Reshaping a nanobody against a winged helix-turn-helix regulator

The target is a winged helix-turn-helix transcriptional regulator from Micromonosporaceae. The site is a glutamate-rich surface made of strands, nearby loops and the start of a helix.

Target sequence: MHSFQRVYDAVRLCGHRWSLEILTALQQGQPMRFTDLLHTISPAPSSKSLNEALRRLQEHGLVGHVEGTEGSRYALTEAGEELLPVLMSFLADLGQWLDTYGDETSQPSANNRTRP

Starting nanobody: QVQLQESGGGLVQAGGSLRLSCAASGGTSRIYAMAWFRQAPGKAREFAAGILKRSDYTDYEDSVKGRFTISRDNAKNTMYLQMNSLKPEDTAVYYCAAKVSSTRTVSFTEDSLDYWGKGTQVTVSS

Folding the sequences together gives this model.
């Protein structure tokens, strides 16, 4: 029996708005406060959008907290830390594919402009 | 299955320095965070310093901040505590502890840490 459902669920989670930006920001290996994330991510999300994205990543076990004497900060969980190299390798390959074919597959009638 | 072994304790004069080591073995790839706790005679075991394995995040209890520095060498699976400007009230058994498999929140409380060493005695004389 072949099922892609688990893979679809993982791709959907990673493809939600701000998910990649949050995971990448936390990849630096430094836990961050909410306001640090707002200021690190460019273009900046609204506070509501950032909260929703963080909640989603926390619900799926990729983001958690470190609670220290100076307060709480967001951090990647063990699962998030192990996912991130896999994800980044895939995204790099996808990016190369998109550099070659992306305009042709996503812009069905732009009509002029092929890039070099 | 993580095993922790402290070393480096001993007797030192007030104002002196010691460096503690904690060597980790057995399943060390699952370690997410490590910490030093200490237990003075007749007192509860209390957090002193903590560090994450895969970031530069550190945390210190207020009474040791500025005097103690926690660090790690991931290639050797070893955590260190550099203790400077030691005071008689730093006299305690120092315990290494580790947290594995973090899924939501990591805190440096006794209840959140999964594995503990047997401790090493630090005695600071006047």
């Amino acid at each position: 029996m072949h099922s892609f459902q688990r893979v679809y669920d993982a791709v959907r989670l990673c493809g939600h708005r701000w998910s990649l930006e949050i995971l990448t920001a936390l990849q630096q290996g430094q836990p961050m406060r909410f306001t640090d994330l707002l200021h690190t991510i460019s273009p900046a999300p609204s506070s509501k959008s950032l909260n929703e994205a963080l909640r989603r990543l926390q619900e799926h076990g990729l983001v958690g907290h470190v609670e220290g004497t100076e307060g709480s900060r967001y951090a990647l969980t063990e699962a998030g830390e192990e996912l991130l190299p896999v994800l980044m390798s895939f995204l790099a390959d996808l990016g190369q594919w998109l550099d070659t074919y992306g305009d042709e597959t996503s812009q069905p009638s732009a009509n002029n402009r092929t890039r070099p | 299955q993580v095993q922790l072994q402290e070393s480096g304790g001993g007797l030192v004069q007030a104002g002196g320095s010691l460096r503690l080591s904690c060597a980790a073995s057995g399943g060390t790839s699952r370690i997410y965070a490590m910490a030093w706790f200490r237990q003075a005679p007749g007192k509860a075991r209390e957090f002193a310093a903590g560090i994450l394995k895969r970031s530069d995040y550190t945390d210190y209890e207020d009474s040791v901040k500025g005097r103690f520095t926690i660090s790690r060498d991931n290639a050797k699976n070893t955590m260190y505590l550099q203790m400077n400007s030691l005071k008689p009230e730093d006299t305690a058994v120092y315990y290494c502890a580790a947290k594995v498999s973090s899924t939501r929140t990591v805190s440096f409380t006794e209840d959140s840490l999964d594995y503990w060493g047997k401790g090493t005695q630090v005695t600071v004389s006047s």

All structures and verdicts on binding here come from computation rather than experiment. Numbering is sequential along each chain, not by an antibody scheme, and mutations are always in the binder.

Initially, binder L52 and Y57 in CDR2 cover target P31 and V66, while CDR3 pairs its backbone with target H65 and E67. Binder R30 and R54 form salt bridges with target E78 and E81, respectively.

Step 1, R54H+S102H+T103Q+V106N, greatly reduces predicted binding. Mostly neutral histidine is a doubtful substitute in the salt bridge to target E81, and asparagine may suit the CDR3 strand less than valine. No reliable pose emerges to test either idea, and the starting design remains the running best.

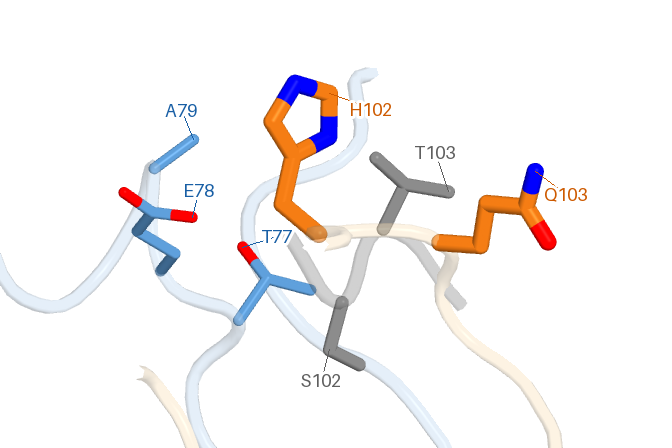
S102H+T103Q near target T77, E78 and A79, with old side chains gray, new ones orange and target residues blue. The close-ups each come from a single predicted structure, whose polar contacts are dashed; the text goes by what most predictions agree on, which may be fewer bonds.

Step 2, Y32F+Y57F+V106Y+F108S, is disfavored by the calculation. Both tyrosines lose their hydroxyls, including that of binder Y32, which hydrogen-bonds to the backbone of target L76, and a bulky ring enters the CDR3 strand. The pose is uncertain, so the cause stays open.

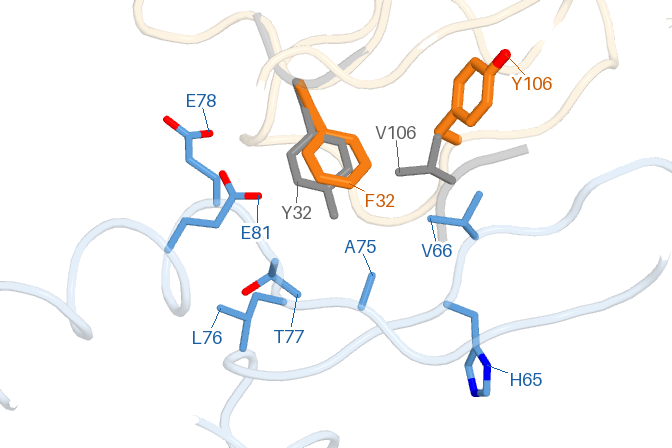
Y32F+V106Y laid onto the earlier pose, beside target H65, V66 and L76.

With step 3, S102G+S107R, predicted binding is improved, giving a new running best. Binder S107 only grazes target E67, whereas the longer, positive arginine lies against it and forms a salt bridge. Binder F47 also reaches target T69, though binder positions 101 and 102 lose backbone hydrogen bonds to target E78. Either mutation could be responsible for the gain.

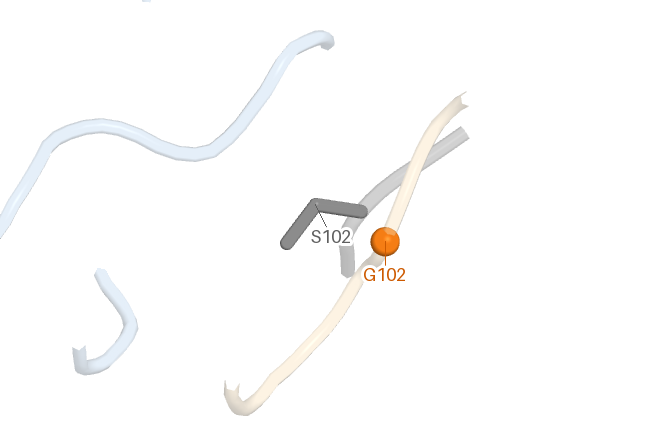
S102G, with no target residue near enough to draw.

Step 4, D59Y+R107N, makes the modelled interaction much weaker. It removes the charge facing target E67 and the aspartate that hydrogen-bonds to both backbone and side chain of target T69. Tyrosine may be too large for that loop, although the variant cannot be placed reliably.

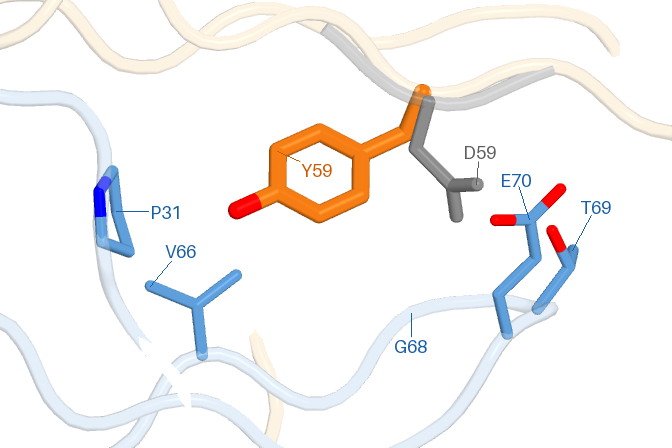
D59Y overlaid on the earlier pose at target G68, T69 and E70.

For step 5, R54K+R104I+T105V+V106I, the predicted effect is negative. Lysine keeps the salt bridge to target E81 but not that to E82, perhaps because its charged group spans less than arginine's. Binder I104 gives up hydrogen bonds to the backbone of target Q58 and E59. The strand pairing survives, suggesting that the cost lies somewhere among the side chains.

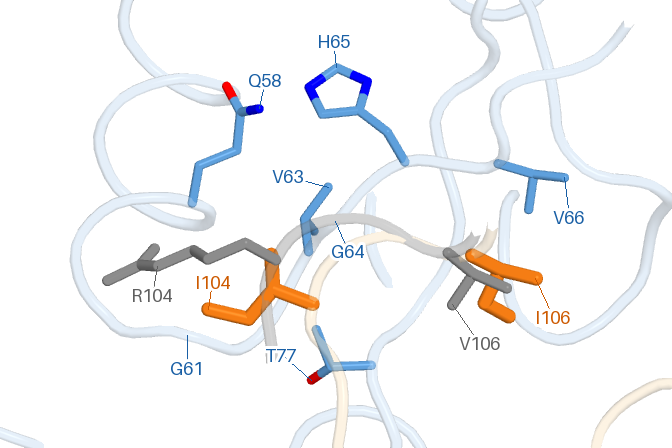
R104I+V106I beside target Q58, H65 and V66.

Step 6, Y57G+R104L, is strongly disfavored by the calculation. Glycine deletes the ring resting on target P31, V66 and R73, and leucine cannot reproduce arginine's side-chain hydrogen bonds. Lost aromatic packing is a plausible cause, with no dependable pose to confirm it.

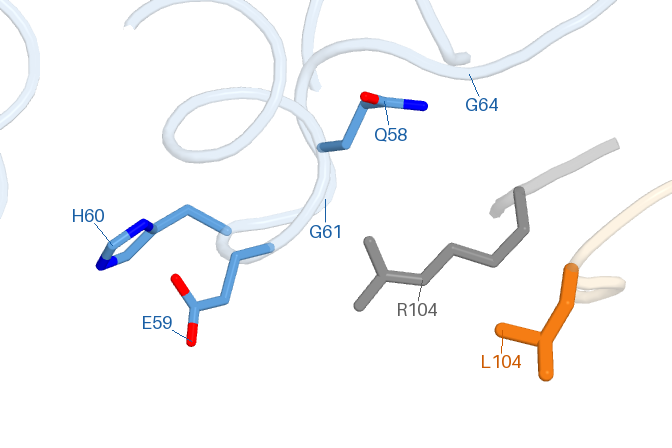
R104L on the earlier pose, near target Q58 and E59.

In step 7, Y32I+L52H, predicted binding falls sharply. The binder loses a ring lying along target T77 and E78, and polar histidine replaces the leucine against target P31 and V66. New contacts are unresolved, but that patch probably prefers a nonpolar partner.

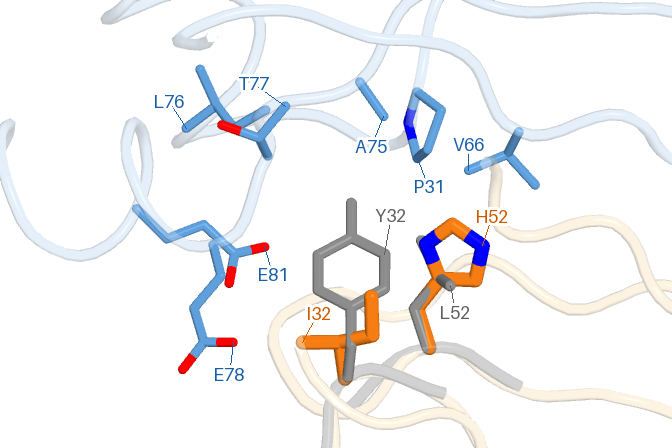
Y32I+L52H superposed on the earlier pose, with target P31, V66, T77 and E78.

Step 8, S29G+V106T, has a large negative predicted effect. Binder S29 has no lasting contact, while V106 pairs with the target strand and touches target V66. Threonine keeps valine's branching but adds a hydroxyl there, and glycine may loosen CDR1. Either could explain why no convincing pose appears.

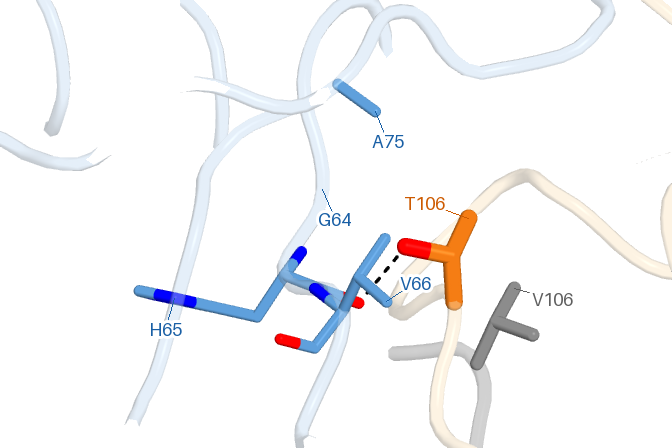
V106T beside target H65, V66 and A75.

Step 9, Y57F+D59S+S101R+F108L, leaves the modelled interaction far weaker. A ring remains at binder position 57, but the shorter serine may miss the hydrogen bonds that aspartate makes to target T69. An arginine introduced near target E78 does not rescue the combination, whose placement is unclear.

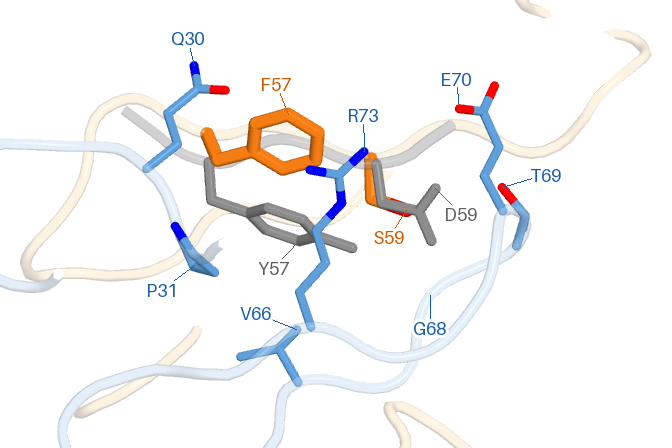
Y57F+D59S on the earlier pose, with target P31, T69 and R73.

The calculation heavily disfavors step 10, L52G+R54G+S55D+T103L. The glycines strip CDR2 of side chains that cover target P31 and V66 and bridge to target E81 and E82. Aspartate also adds negative charge against an acidic site. These are likely costs, though the complex is poorly defined.

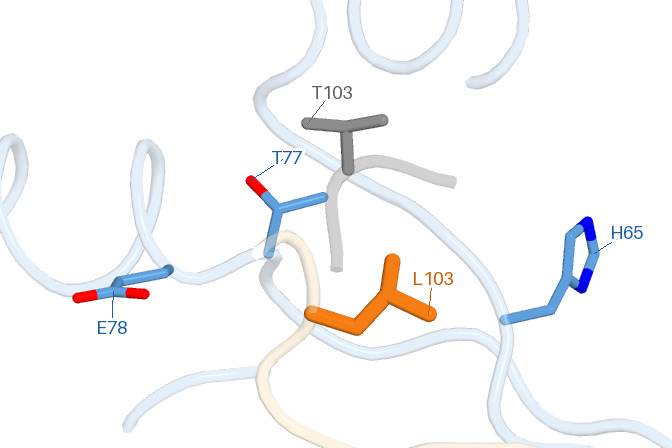
T103L laid onto the earlier pose near target H65, T77 and E78.

Step 11, R54Y+Y57H, reduces predicted binding substantially. Tyrosine offers target E81 and E82 no countercharge, and histidine offers target P31 and V66 a smaller, more polar ring. Without a trustworthy pose, both remain suspects.

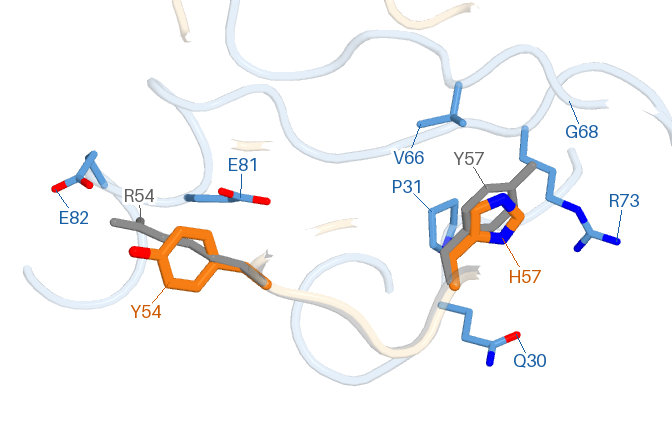
R54Y+Y57H overlaid on the earlier pose, with target P31, V66, E81 and E82.

With step 12, R54D+T105P, the predicted effect is strongly negative. Reversing the charge probably turns attraction to target E81 and E82 into repulsion, while proline may distort the binder strand beside target E67. The model finds no settled arrangement.

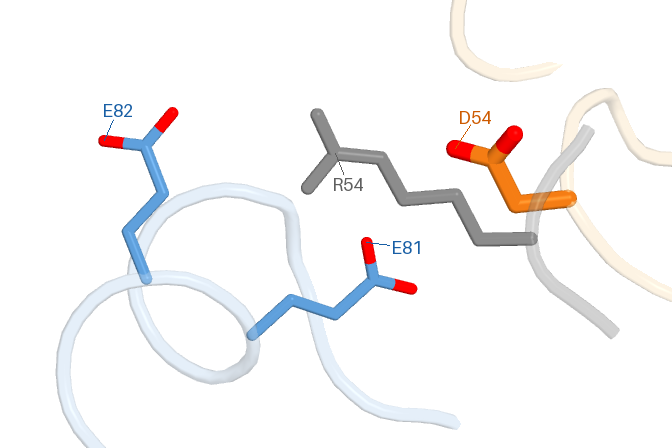
R54D facing target E81 and E82.

Step 13, L52I+Y57M+R107K+F108N, greatly weakens the modelled interaction. The side chains that would face target P31 and V66 stay hydrophobic, and the one for target E67 stays positive. Shape may therefore matter, or binder F108, scarcely in contact, may support its own loop. The pose is too uncertain to say.

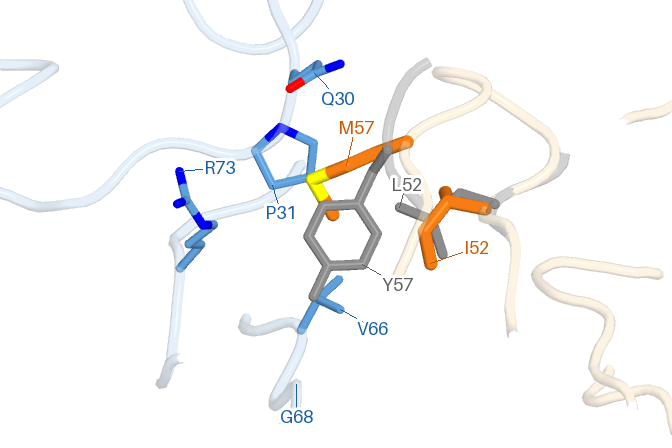
L52I+Y57M on the earlier pose, against target P31, V66 and R73.

In step 14, D56S+Y57R, predicted binding is much reduced. Binder D56 lies against target Q30, and Y57 against target R73. Replacing the ring with arginine would bring positive charges together, a possible reason the variant lacks a credible pose.

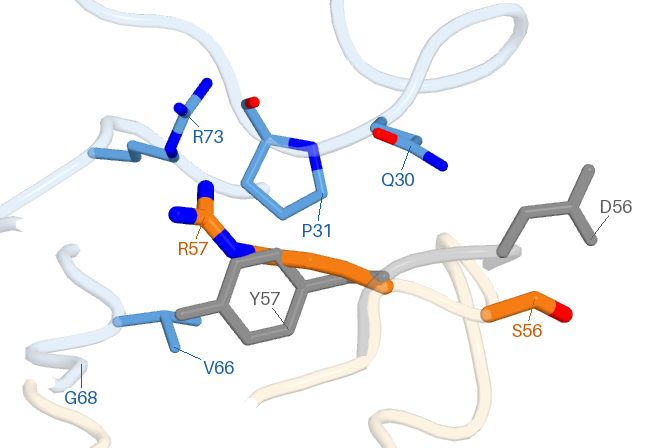
D56S+Y57R superposed on the earlier pose, near target Q30, P31 and R73.

Step 15, G102A+R107S, leaves predicted binding essentially unchanged. The salt bridge to target E67 goes, but alanine restores the backbone hydrogen bond with target E78, and binder T105 gains contact with target H65. These changes may offset one another, so the salt bridge appears dispensable. The running best is still that of step 3.

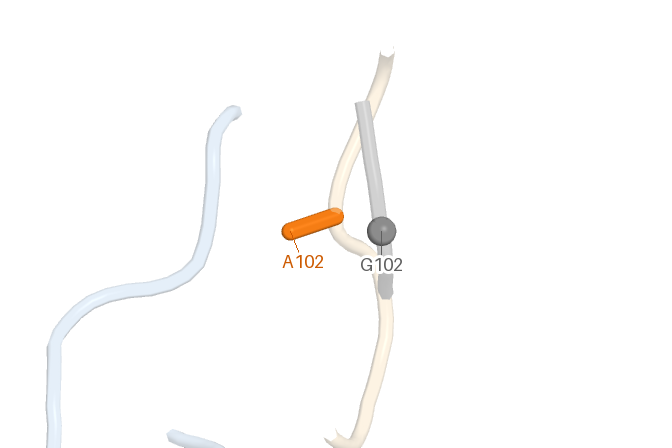
G102A, with no target residue within drawing range.

Step 16, V100P+G102N+T103D+R104G, makes the modelled interaction much stronger and becomes the running best. Binder N102 rests on target T77 and recovers the backbone bond with E78. Binder G104 sheds arginine's contacts with target Q58 and E59 but still pairs with H65. Binder Y32 trades target L76 and T77 for V66, while binder S55 and S101 settle against target Q30 and E78, respectively. Since P100 and D103 make little or no contact, a better CDR3 shape may be involved, with proline stiffening one point and glycine freeing another. No single mutation can be credited.

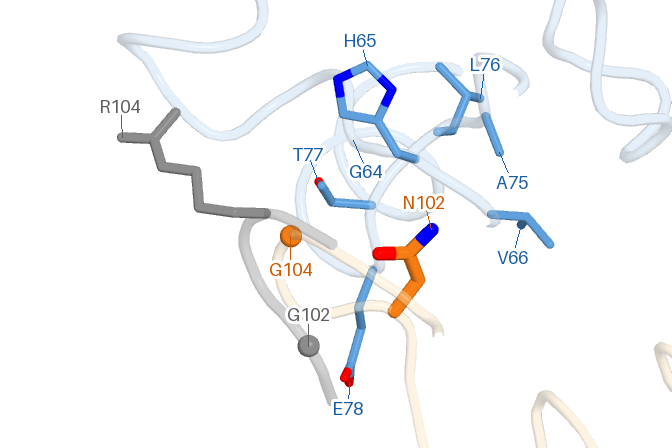
G102N+R104G alongside target H65, L76, T77 and E78.

Step 17, R54P+S101L, is strongly disfavored by the calculation. Proline touches target T77 and E81 but makes no salt bridge, and leucine exchanges serine's hydrogen bond to target E78 for contact with G61 and T77. The nanobody shifts, pulling its L52 off target P31. Nonpolar contact seems a poor replacement for polar partners at these glutamates.

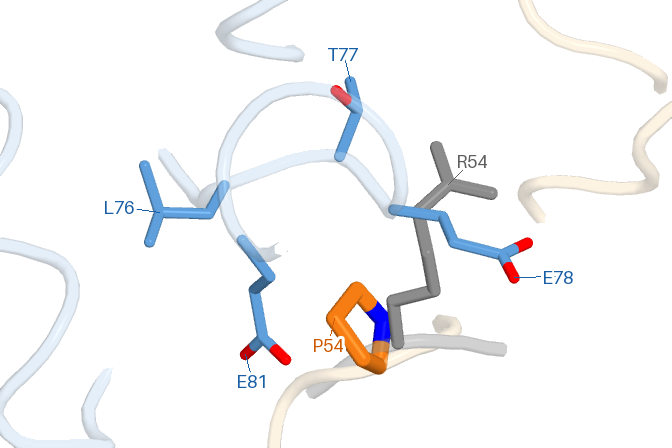
R54P near target T77 and E81, with the old binder laid onto the new pose.

For step 18, T105L+S112N, the predicted effect is positive, and both mutations are kept. Leucine lies against target E67 just as threonine does, and binder position 112 has no persistent contact before or after. Leucine might cover the glutamate's aliphatic stem better, but the contacts do not explain the gain.

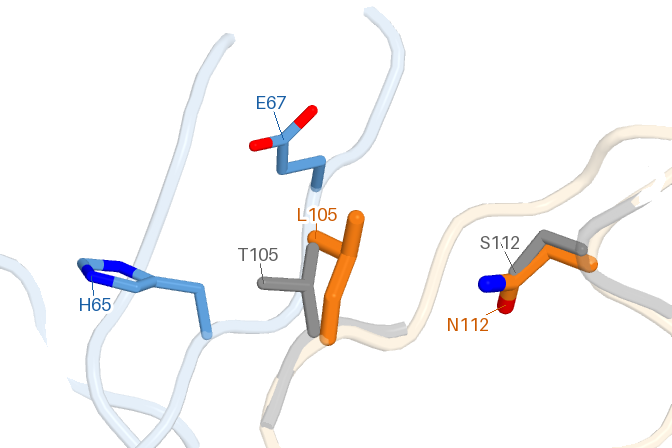
T105L+S112N, with target H65 and E67.

The best design overall comes from step 18 and is strongly favored over the start by the calculation. It carries V100P+S102N+T103D+R104G+T105L+S107R+S112N.

Final nanobody: QVQLQESGGGLVQAGGSLRLSCAASGGTSRIYAMAWFRQAPGKAREFAAGILKRSDYTDYEDSVKGRFTISRDNAKNTMYLQMNSLKPEDTAVYYCAAKPSNDGLVRFTEDNLDYWGKGTQVTVSS

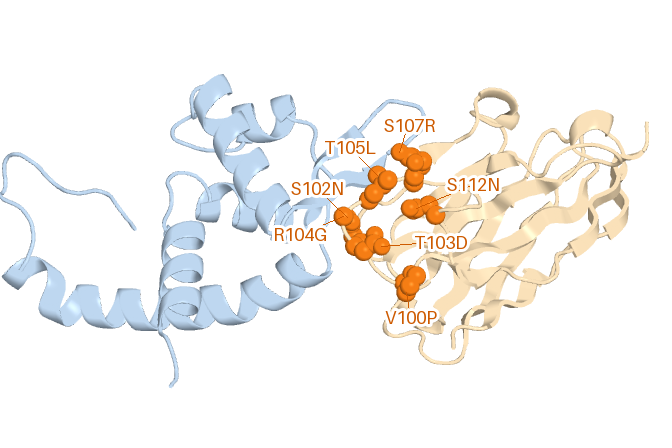
The whole final complex, target pale blue and binder pale orange, with side chains that differ from the start as orange spheres.

The predictions favor a binder that keeps its CDR2 chemistry: leucine at 52 and tyrosine at 57 over the target's P31 and V66 patch, arginine at 54 for target E81, and aspartate at 59 for target T69. In CDR3, they favor backbone pairing with target H65 and E67 through G104 and nonpolar V106, with L105 alongside, and small polar S101 and N102 against target L76 to E78. Arginine at binder position 107 suits target E67 but looks optional.

Because mutations always come in groups, these preferences are inferences. The predictions argue against removing or reversing the charge at binder position 54, replacing the tyrosines at 32 and 57 or the aspartate at 59, and putting polar side chains at 52 or 106. They favor reshaping CDR3 around its backbone hydrogen bonds while leaving those anchors intact.